Designing a nanobody against an Acinetobacter DUF600 family protein

The target was a DUF600 family protein from Acinetobacter: MEDQLNLLNDLAIEIFTLLDGKEHPYRYEYKFNPDEGWAQFGLYFTKNSEMTSVSLNEISFEHLIPLCEKLHQVMNAHTGGDWRKFILDINEKKEVKTNFIYEIQSCMDEFND

Starting nanobody, numbered sequentially rather than by an antibody scheme: QVQLVESGGGVVQPGRSLRLSCAASGSIGRIYSMGWYRQAPGKQRELVASIRVVSGEINYADSVKGRFTISRDNSKNTMYLQMNSLKPEDTAVYYCYARAIIGRNPGNPFLRHYWGQGTQVTVSS

Backbone model:
Amino acid sequence: MEDQLNLLNDLAIEIFTLLDGKEHPYRYEYKFNPDEGWAQFGLYFTKNSEMTSVSLNEISFEHLIPLCEKLHQVMNAHTGGDWRKFILDINEKKEVKTNFIYEIQSCMDEFND
Amino acid sequence: QVQLVESGGGVVQPGRSLRLSCAASGSIGRIYSMGWYRQAPGKQRELVASIRVVSGEINYADSVKGRFTISRDNSKNTMYLQMNSLKPEDTAVYYCYARAIIGRNPGNPFLRHYWGQGTQVTVSS
């Protein structure tokens, strides 16, 4: 429980740092499929009331991945839960909301060129 | 696309050393992490050692700590596994792996695993 909260706090702090000056709310999404060997991730902020994605070409945020992997490990070890996607939202008051999704994830269309 | 080519495997006596190499080619600048797995006959593939490219963070399996050393040569995009004090239980096929960032949409990128073909290490008197 403490490790989970520490990891979520670390994620939130880093997201605030990366998105300094951007309008709230902020969102981070992470999903993965261990059988197929991939993860997909996205970082978002708000612009004119629309959710706007951060380009990895403009801001590097792949270093959030180890925190997500550790979060999954800690939660699985503690509760037995095996989520496959999570969504982290941060509002303008710095309040963090999480949503964990257990359905197996697909990304076949994203691998096609 | 990332392509991985292993080399350096062979047959050695217990207590001796081997050095494995893994050369990465293709979209090398997008590699997130690299490492080694091994698989002995009748056993599951297991992590041996890994390194994250940007941070330099290194992890080892408990069974190889103090004996094996992973390293990377940035100028050659090559990873090495120095295996000292080899034991019969180290006998396995050793696979290089890499995790690379891919995808056409940089706003929604992917991290995908790539594997080499494997190189045999046999420790036998």
């Amino acid at each position: 429980m403490e490790d989970q909260l520490n990891l979520l706090n670390d994620l939130a702090i880093e997201i605030f740092t990366l998105l300094d000056g951007k309008e709230h709310p902020y969102r981070y999404e992470y999903k993965f499929n261990p059988d197929e060997g991939w993860a997909q991730f996205g970082l978002y902020f708000t612009k004119n009331s629309e959710m706007t994605s951060v380009s990895l070409n403009e801001i590097s945020f792949e270093h959030l991945i180890p925190l997500c992997e550790k979060l999954h490990q800690v939660m699985n070890a503690h509760t037995g839960g095996d989520w496959r996607k999570f969504i982290l939202d941060i509002n303008e008051k710095k309040e963090v909301k999480t949503n964990f999704i257990y359905e197996i994830q697909s990304c076949m269309d994203e691998f096609n060129d | 696309q990332v392509q991985l080519v292993e080399s350096g495997g062979g047959v050695v006596q217990p207590g001796r050393s081997l050095r494995l190499s893994c050369a990465a080619s293709g979209s090398i600048g997008r590699i997130y992490s690299m490492g080694w797995y091994r698989q002995a006959p009748g056993k599951q593939r297991e992590l041996v050692a890994s390194i994250r490219v940007v941070s330099g963070e290194i992890n080892y399996a408990d069974s190889v700590k103090g004996r094996f050393t992973i390293s990377r040569d940035n100028s050659k995009n090559t990873m090495y596994l120095q295996m000292n004090s080899l034991k019969p239980e180290d006998t396995a096929v050793y696979y290089c792996y890499a995790r690379a960032i891919i995808g056409r949409n940089p706003g929604n990128p992917f991290l995908r695993h790539y594997w080499g073909q494997g190189t045999q290490v046999t420790v036998s008197s």

All structures and outcomes here are computed predictions, and none has been tested experimentally.

1. The first variant was Y32D+R104Y. In the starting baseline, Tyr32 of CDR1 rested against target Glu62 and Ile65, while Arg104 of CDR3 only grazed target Asn112 and Asp113. The pair came out behind in the prediction and was dropped. No reliable pose emerged. Putting aspartate beside target Glu62 may have caused charge repulsion, but the effects of the two replacements could not be separated.

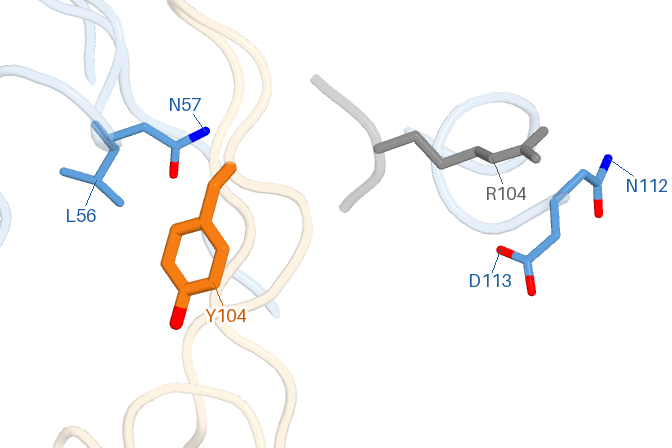
R104Y laid onto the earlier design's pose, with the old side chain gray, the new one orange, and target Leu56, Asn57, Asn112 and Asp113 blue. The close-ups each come from a single predicted structure, whose polar contacts are dashed; only those that persist from model to model count as bonds in the text.

2. L111I changed a CDR3 leucine that made a backbone hydrogen bond with target Ala39 and leaned on target Ile65. The modelled interaction got weaker, so leucine stayed. Isoleucine kept both contacts and reached target Phe41, but binder Arg52 lost touch with target Pro66. Branching closer to the backbone may have shifted how the nanobody sat.

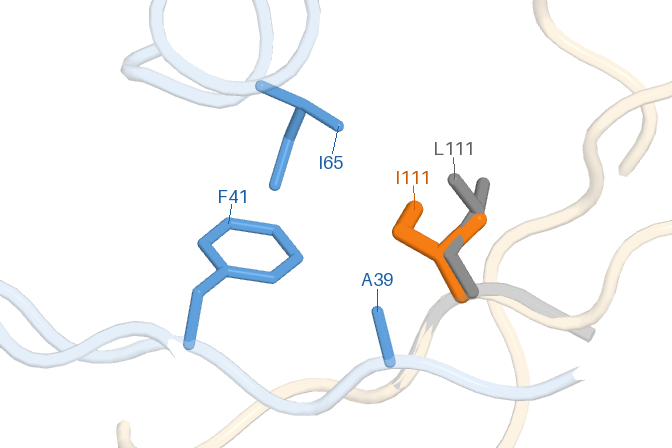
L111I with target Ala39, Phe41 and Ile65.

3. L111V put a smaller side chain at the same site, next to target Ala39 and Ile65. This variant was inferior by the score and was set aside. Valine made the same contacts as isoleucine, while packing was lost between binder Arg52 and target Pro66 and between binder His113 and target Gly37. Both beta-branched residues thus seemed to fit locally at some cost to the rest of the interface.

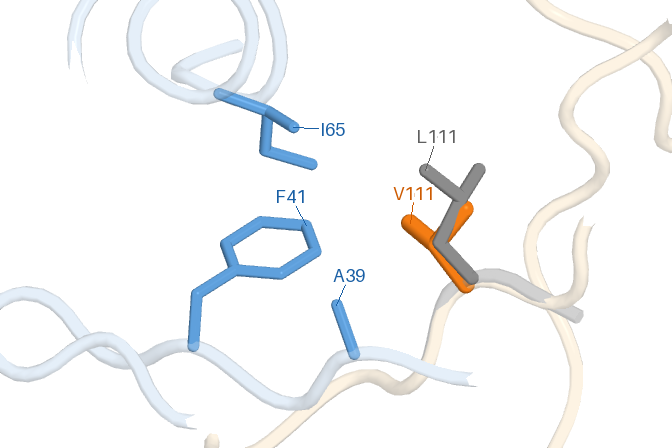
L111V with target Ala39, Phe41 and Ile65.

4. I102L replaced a CDR3 isoleucine that lay against target Phe111. Predicted binding was essentially unchanged, and the baseline stood. Leucine touched the neighbouring target Glu110 instead, which suggests that this spot did not demand one exact hydrophobic shape.

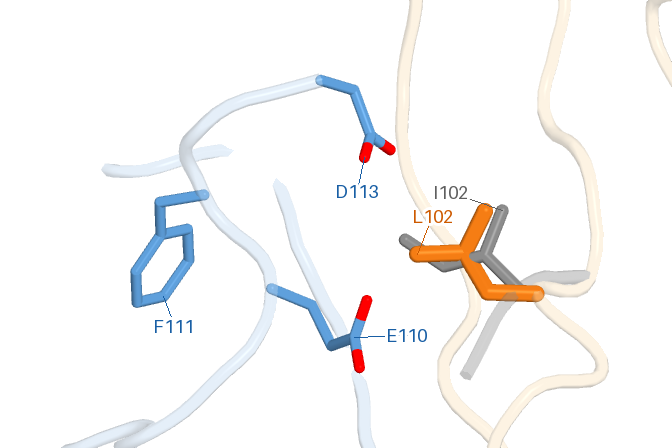
I102L near target Glu110, Phe111 and Asp113.

5. L111Y introduced an aromatic ring where leucine had met target Ala39 and Ile65. Predicted binding was far weaker, and the replacement was discarded. The variant could not be placed on the target with confidence. Tyrosine may have been too bulky for the space between the target's strand and helix.

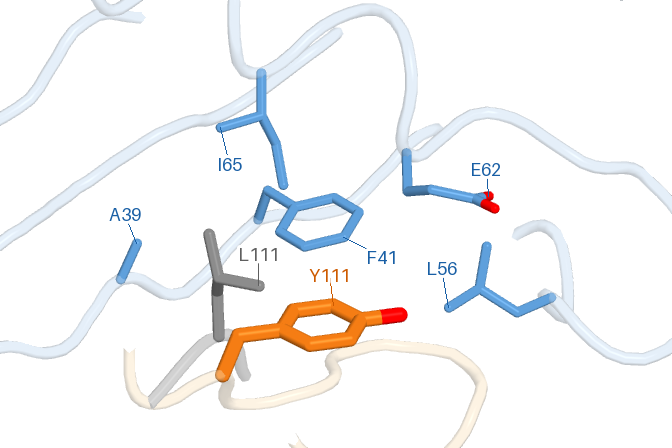
L111Y among target Ala39, Phe41, Leu56, Glu62 and Ile65.

6. F110H altered the CDR3 phenylalanine that sat against target Trp38, Gln40, Cys107, Glu110 and Phe111. The prediction put it behind the baseline, which was retained. Histidine still touched target Gln40, Cys107 and Phe111 but gave up Trp38 and Glu110. A more polar ring was probably a poorer partner for this partly hydrophobic patch.

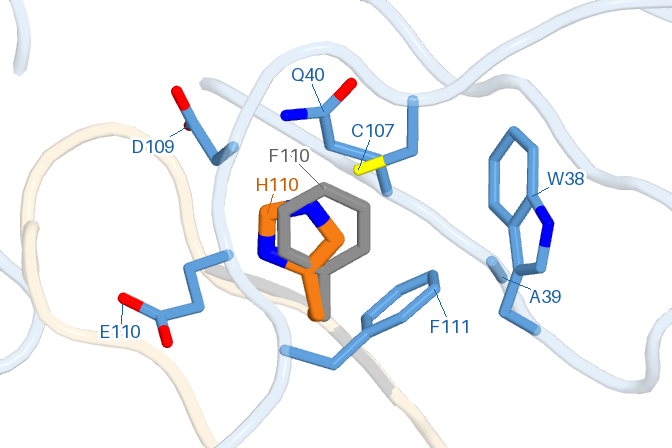
F110H with target residues including Trp38, Gln40, Cys107 and Phe111.

7. R99L removed the charge from a CDR3 arginine that formed a salt bridge with target Glu69. The modelled interaction weakened, and arginine was kept. Leucine found no lasting contact with the target, so the missing ion pair was the likely cause.

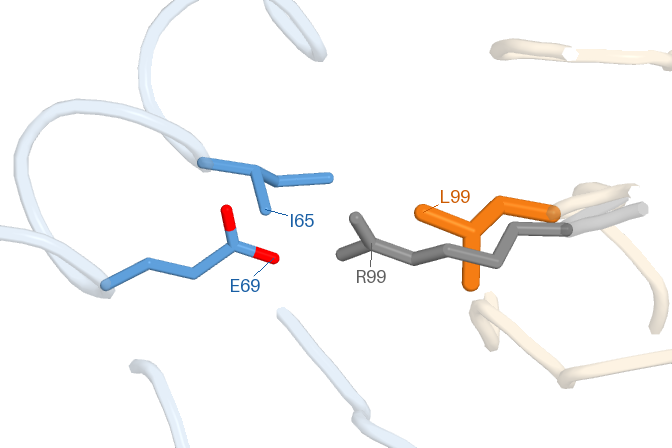
R99L with target Ile65 and Glu69.

8. P109W+H113Q changed two CDR3 residues. Pro109 had a backbone hydrogen bond with target Phe41 and nestled among target Phe41, Leu56 and Phe61, while His113 lay against target Gly37 and bonded to its backbone. The variant finished about level in the prediction and was not adopted. Both backbone bonds survived. Tryptophan touched target Phe41, Ser55 and Leu56 and hydrogen bonded to the backbone of target Val54, and the binder's own Val54 reached target Glu62. However, Gln113 no longer packed against target Gly37, binder Asn108 lost its bond to target Tyr44, and binder Phe110 left target Trp38. The gains and losses may have cancelled.

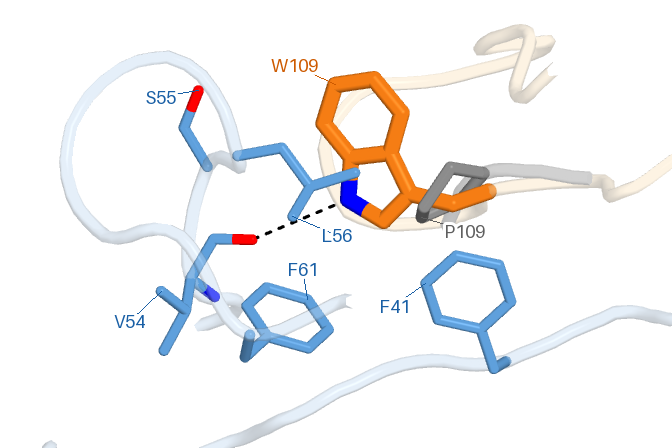
P109W with target Phe41, Val54, Ser55, Leu56 and Phe61.

9. Y32R placed a positive charge where the CDR1 tyrosine had covered target Glu62 and Ile65. It proved inferior by the score, so tyrosine remained. Arginine formed a salt bridge with target Glu62, but the ring's packing was gone, as were the contacts of binder Arg52 with target Pro66 and binder Ile101 with target Glu62. A charge pair apparently did not make up for lost packing along the helix.

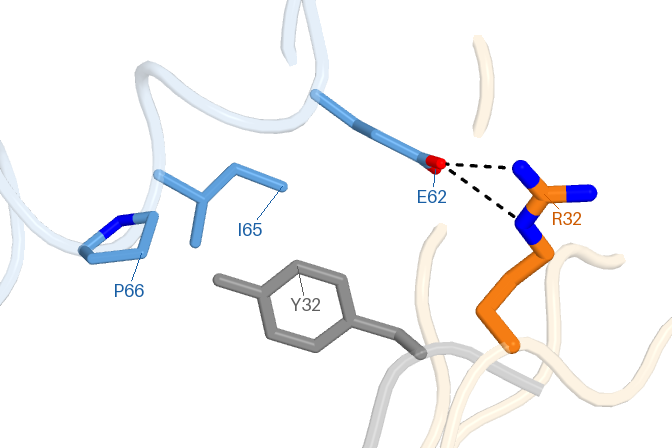
Y32R with target Glu62, Ile65 and Pro66.

10. V54I+P109V combined a replacement at CDR2 Val54, which had no persistent target contact, with one at the proline lying against target Phe41, Leu56 and Phe61. The variant came out far behind in the prediction and was dropped. It gave no dependable pose. Losing proline's backbone restraint could have loosened CDR3, although a contribution from V54I could not be excluded.

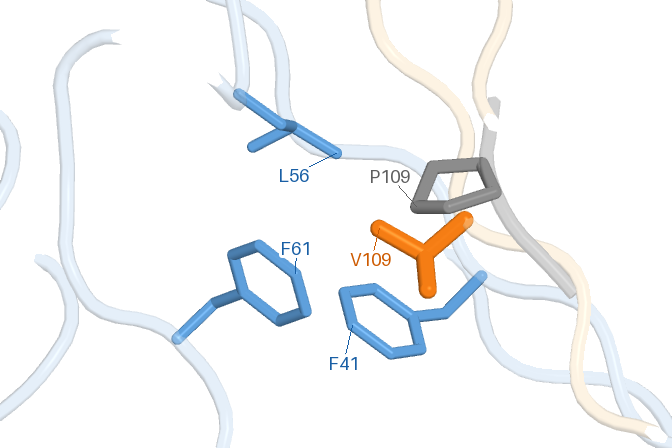
P109V with target Phe41, Leu56 and Phe61.

11. R52L exchanged the CDR2 arginine that touched target Pro66 for leucine. Predicted binding was stronger, and this variant became the baseline. Leucine only brushed target Pro66, so the contacts did not explain the gain. One possibility is that a compact nonpolar residue was easier to accommodate beside proline than a flexible, charged one.

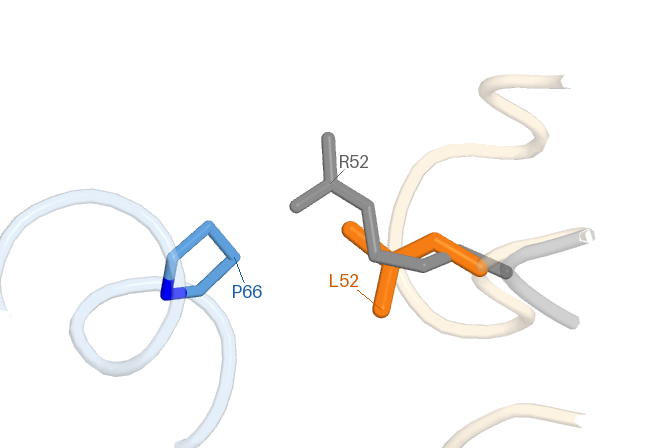
R52L beside target Pro66.

12. F110G, made on the new baseline, removed the side chain that contacted target Trp38, Gln40, Cys107 and Phe111. The modelled interaction got weaker, and glycine was not kept. It merely skimmed target Ala39, Gln40 and Phe41. Binder Pro109 picked up target Phe61, but binder Asn108 lost its bond to target Tyr44. Leaving the patch uncovered and making the loop more flexible were both plausible costs.

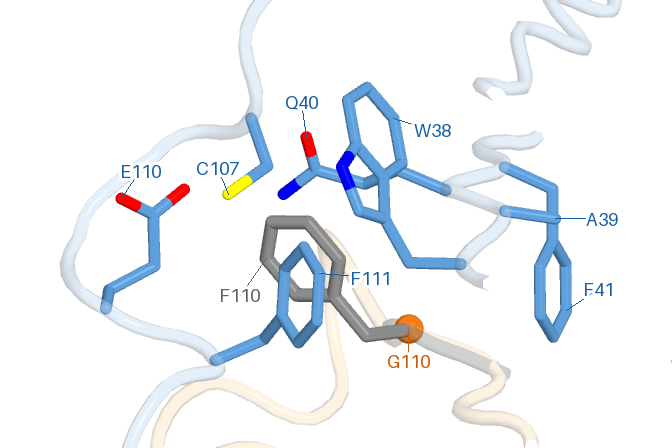
F110G with target residues including Trp38, Gln40, Cys107 and Phe111.

13. N108M replaced a CDR3 asparagine that hydrogen bonded to target Tyr44 and, through its backbone, to target Gln40. Predicted binding hardly moved, leaving the baseline in place. Methionine made only glancing contact with target Gln40, Phe41 and Glu110, while binder Arg104 gained a hydrogen bond to the backbone of target Asp113. Either that bond compensated, or the asparagine's bonds had contributed little.

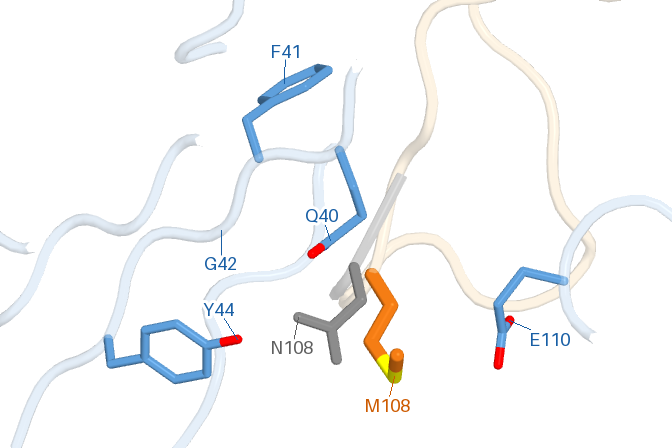
N108M with target Gln40, Phe41, Gly42, Tyr44 and Glu110.

14. P109W was tested alone, in a baseline where the proline bonded to the backbone of target Phe41 and lay against Phe41 and Leu56. The variant was far inferior by the score and was rejected. No trustworthy pose was available to explain why. Tryptophan had been tolerated in variant 8, with Gln113 and Arg52 in the binder, so its effect seemed to depend on the surrounding sequence.

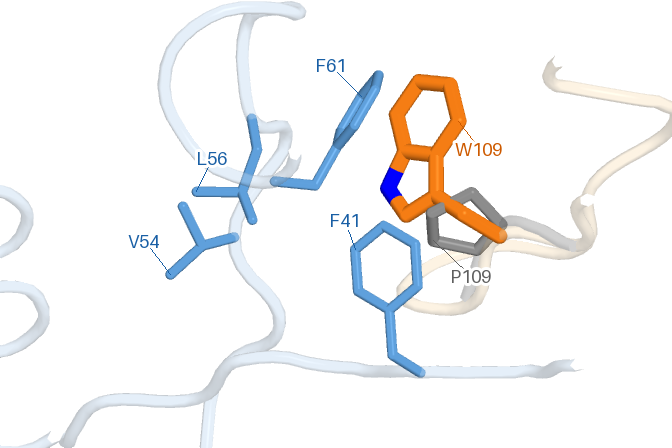
P109W with target Phe41, Val54, Leu56 and Phe61.

15. H113R lengthened the CDR3 residue that rested on target Gly37 and shared a backbone hydrogen bond with it. The modelled interaction got stronger, and H113R joined R52L in the baseline. Arginine preserved both contacts and added a hydrogen bond to the backbone of target Pro34. Its reach probably helped, since a long hydrogen bond donor can engage a loop carbonyl that histidine or glutamine might miss.

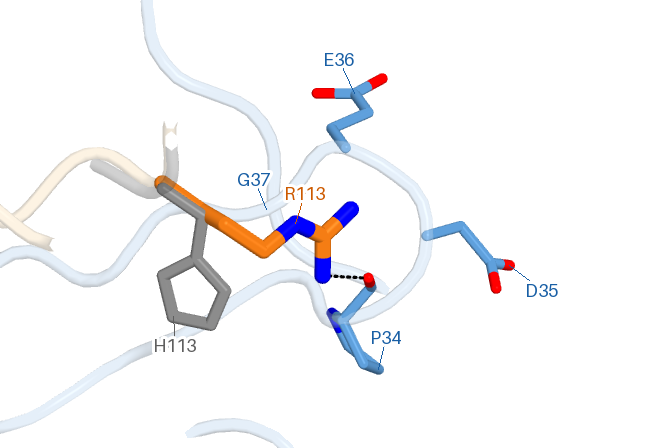
H113R with target Pro34, Asp35, Glu36 and Gly37.

16. S33D+F110L changed CDR1 Ser33, which had no stable target contact, and Phe110, then touching target Trp38, Gln40, Cys107, Glu110 and Phe111. The pair came out ahead in the prediction, and both replacements were carried forward. Asp33 also lacked a stable contact, while Leu110 held on to target Trp38, Gln40 and Cys107. Binder Leu111 settled against target Ala39, and binder Ile102 lost target Phe111. A smaller hydrophobic residue may have let the loop lie closer to the target strand, but an indirect effect of Asp33 was also possible, so neither could be credited alone.

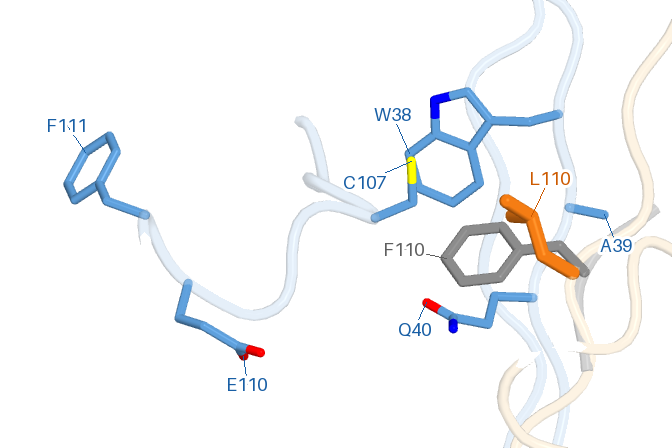
F110L with target residues including Trp38, Ala39, Gln40 and Cys107.

17. R30F+R99H replaced two arginines that formed salt bridges in this baseline, CDR1 Arg30 with target Glu62 and CDR3 Arg99 with target Glu69. Predicted binding was much weaker, and both arginines stayed. Phe30 lay against target Glu62, and His99 had no consistent partner. Binder Ile101 moved from target Glu62 to Phe41, binder Asn108 traded bonds with target Gln40 and Phe41 for one with Tyr44, and binder Leu110 reached target Asp109. Losing both ion pairs with the acidic helix was the likely cause, in line with R99L, though Arg30's share was not isolated.

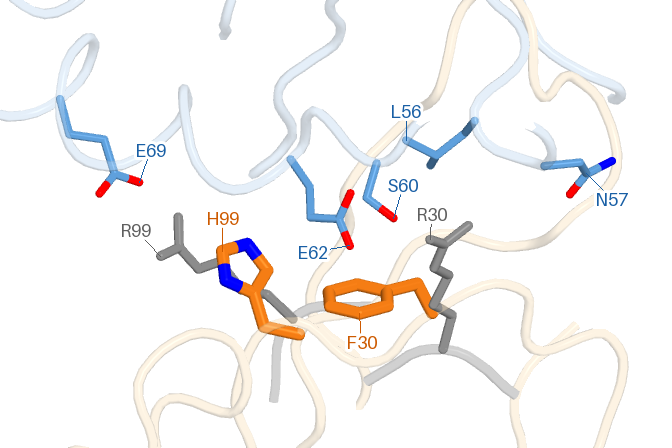
R30F+R99H with target Leu56, Asn57, Ser60, Glu62 and Glu69.

18. L111Y was tried in the updated baseline, where the leucine both touched target Ala39 and bonded to its backbone. It fell far behind in the prediction and was discarded. Tyrosine kept the backbone bond and contacted target Phe41 and Ile65. Binder Arg112 gained a salt bridge with target Asp109, while binder Ile101 lost target Glu62. These contacts alone did not account for so large a drop, but the same outcome in two backgrounds suggested that the ring strained the fit.

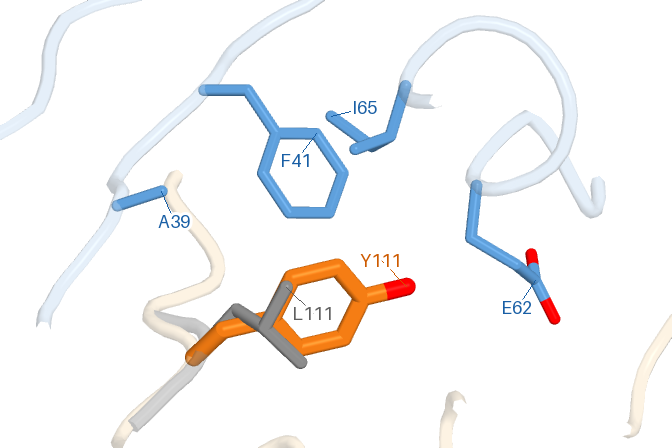
L111Y with target Ala39, Phe41, Glu62 and Ile65.

19. G103P put proline in place of a CDR3 glycine that had no regular contact with the target. The variant was about even by the score, and the baseline was unchanged. Proline found no regular partner either. Binder Asn108 exchanged its bonds to target Gln40 and Phe41 for one to Tyr44, and binder Leu110 lost target Gln40. The loop apparently tolerated stiffening here without benefiting from it.

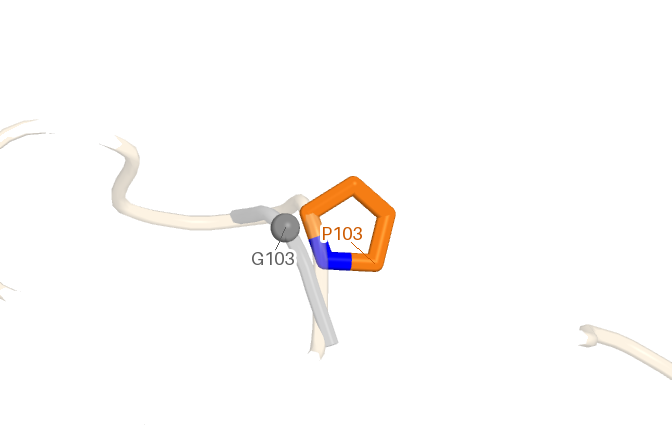
G103P, with no target residue near enough to be drawn.

The best design overall was variant 16, carrying S33D+R52L+F110L+H113R. It was far superior to the start by the score, and its interface was predicted with confidence.

Final nanobody: QVQLVESGGGVVQPGRSLRLSCAASGSIGRIYDMGWYRQAPGKQRELVASILVVSGEINYADSVKGRFTISRDNSKNTMYLQMNSLKPEDTAVYYCYARAIIGRNPGNPLLRRYWGQGTQVTVSS

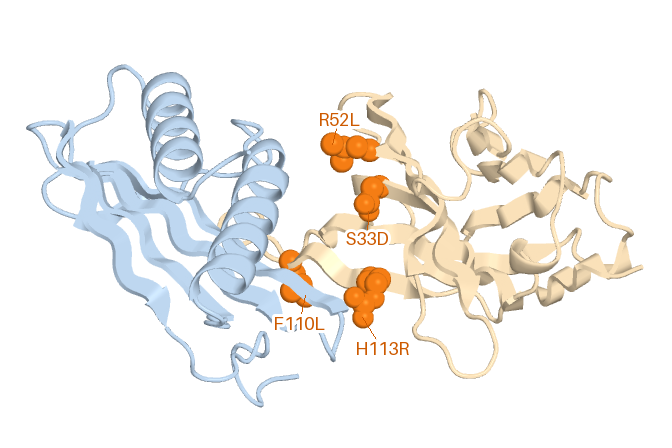
The whole final complex, with the target pale blue, the binder pale orange, and side chains that differ from the start as orange spheres.

For this target, the predictions favor a CDR3 that pairs with the target's backbone, with binder positions 109, 111 and 113 hydrogen bonding to target Phe41, Ala39 and Gly37, and binder Pro106 to target Leu56. Along that stretch they favor proline at 109, leucine at 111, and arginine at 113, which also reaches target Pro34. Position 110 is best given a hydrophobic side chain to cover target Trp38, Gln40 and Cys107, with leucine coming out ahead when accompanied by S33D. Against the target helix, they favor binder Arg30 and Arg99 opposite Glu62 and Glu69, tyrosine at 32 across Glu62, Ile65 and Pro66, and leucine over arginine at 52.

The predictions argue against removing those salt bridges, putting a charge at 32, using histidine or glycine at 110, or placing tyrosine or a beta-branched residue at 111. Replacing binder Pro109 looks risky, whereas binder positions 102, 103 and 108 each tolerated the one replacement tried, with no predicted gain.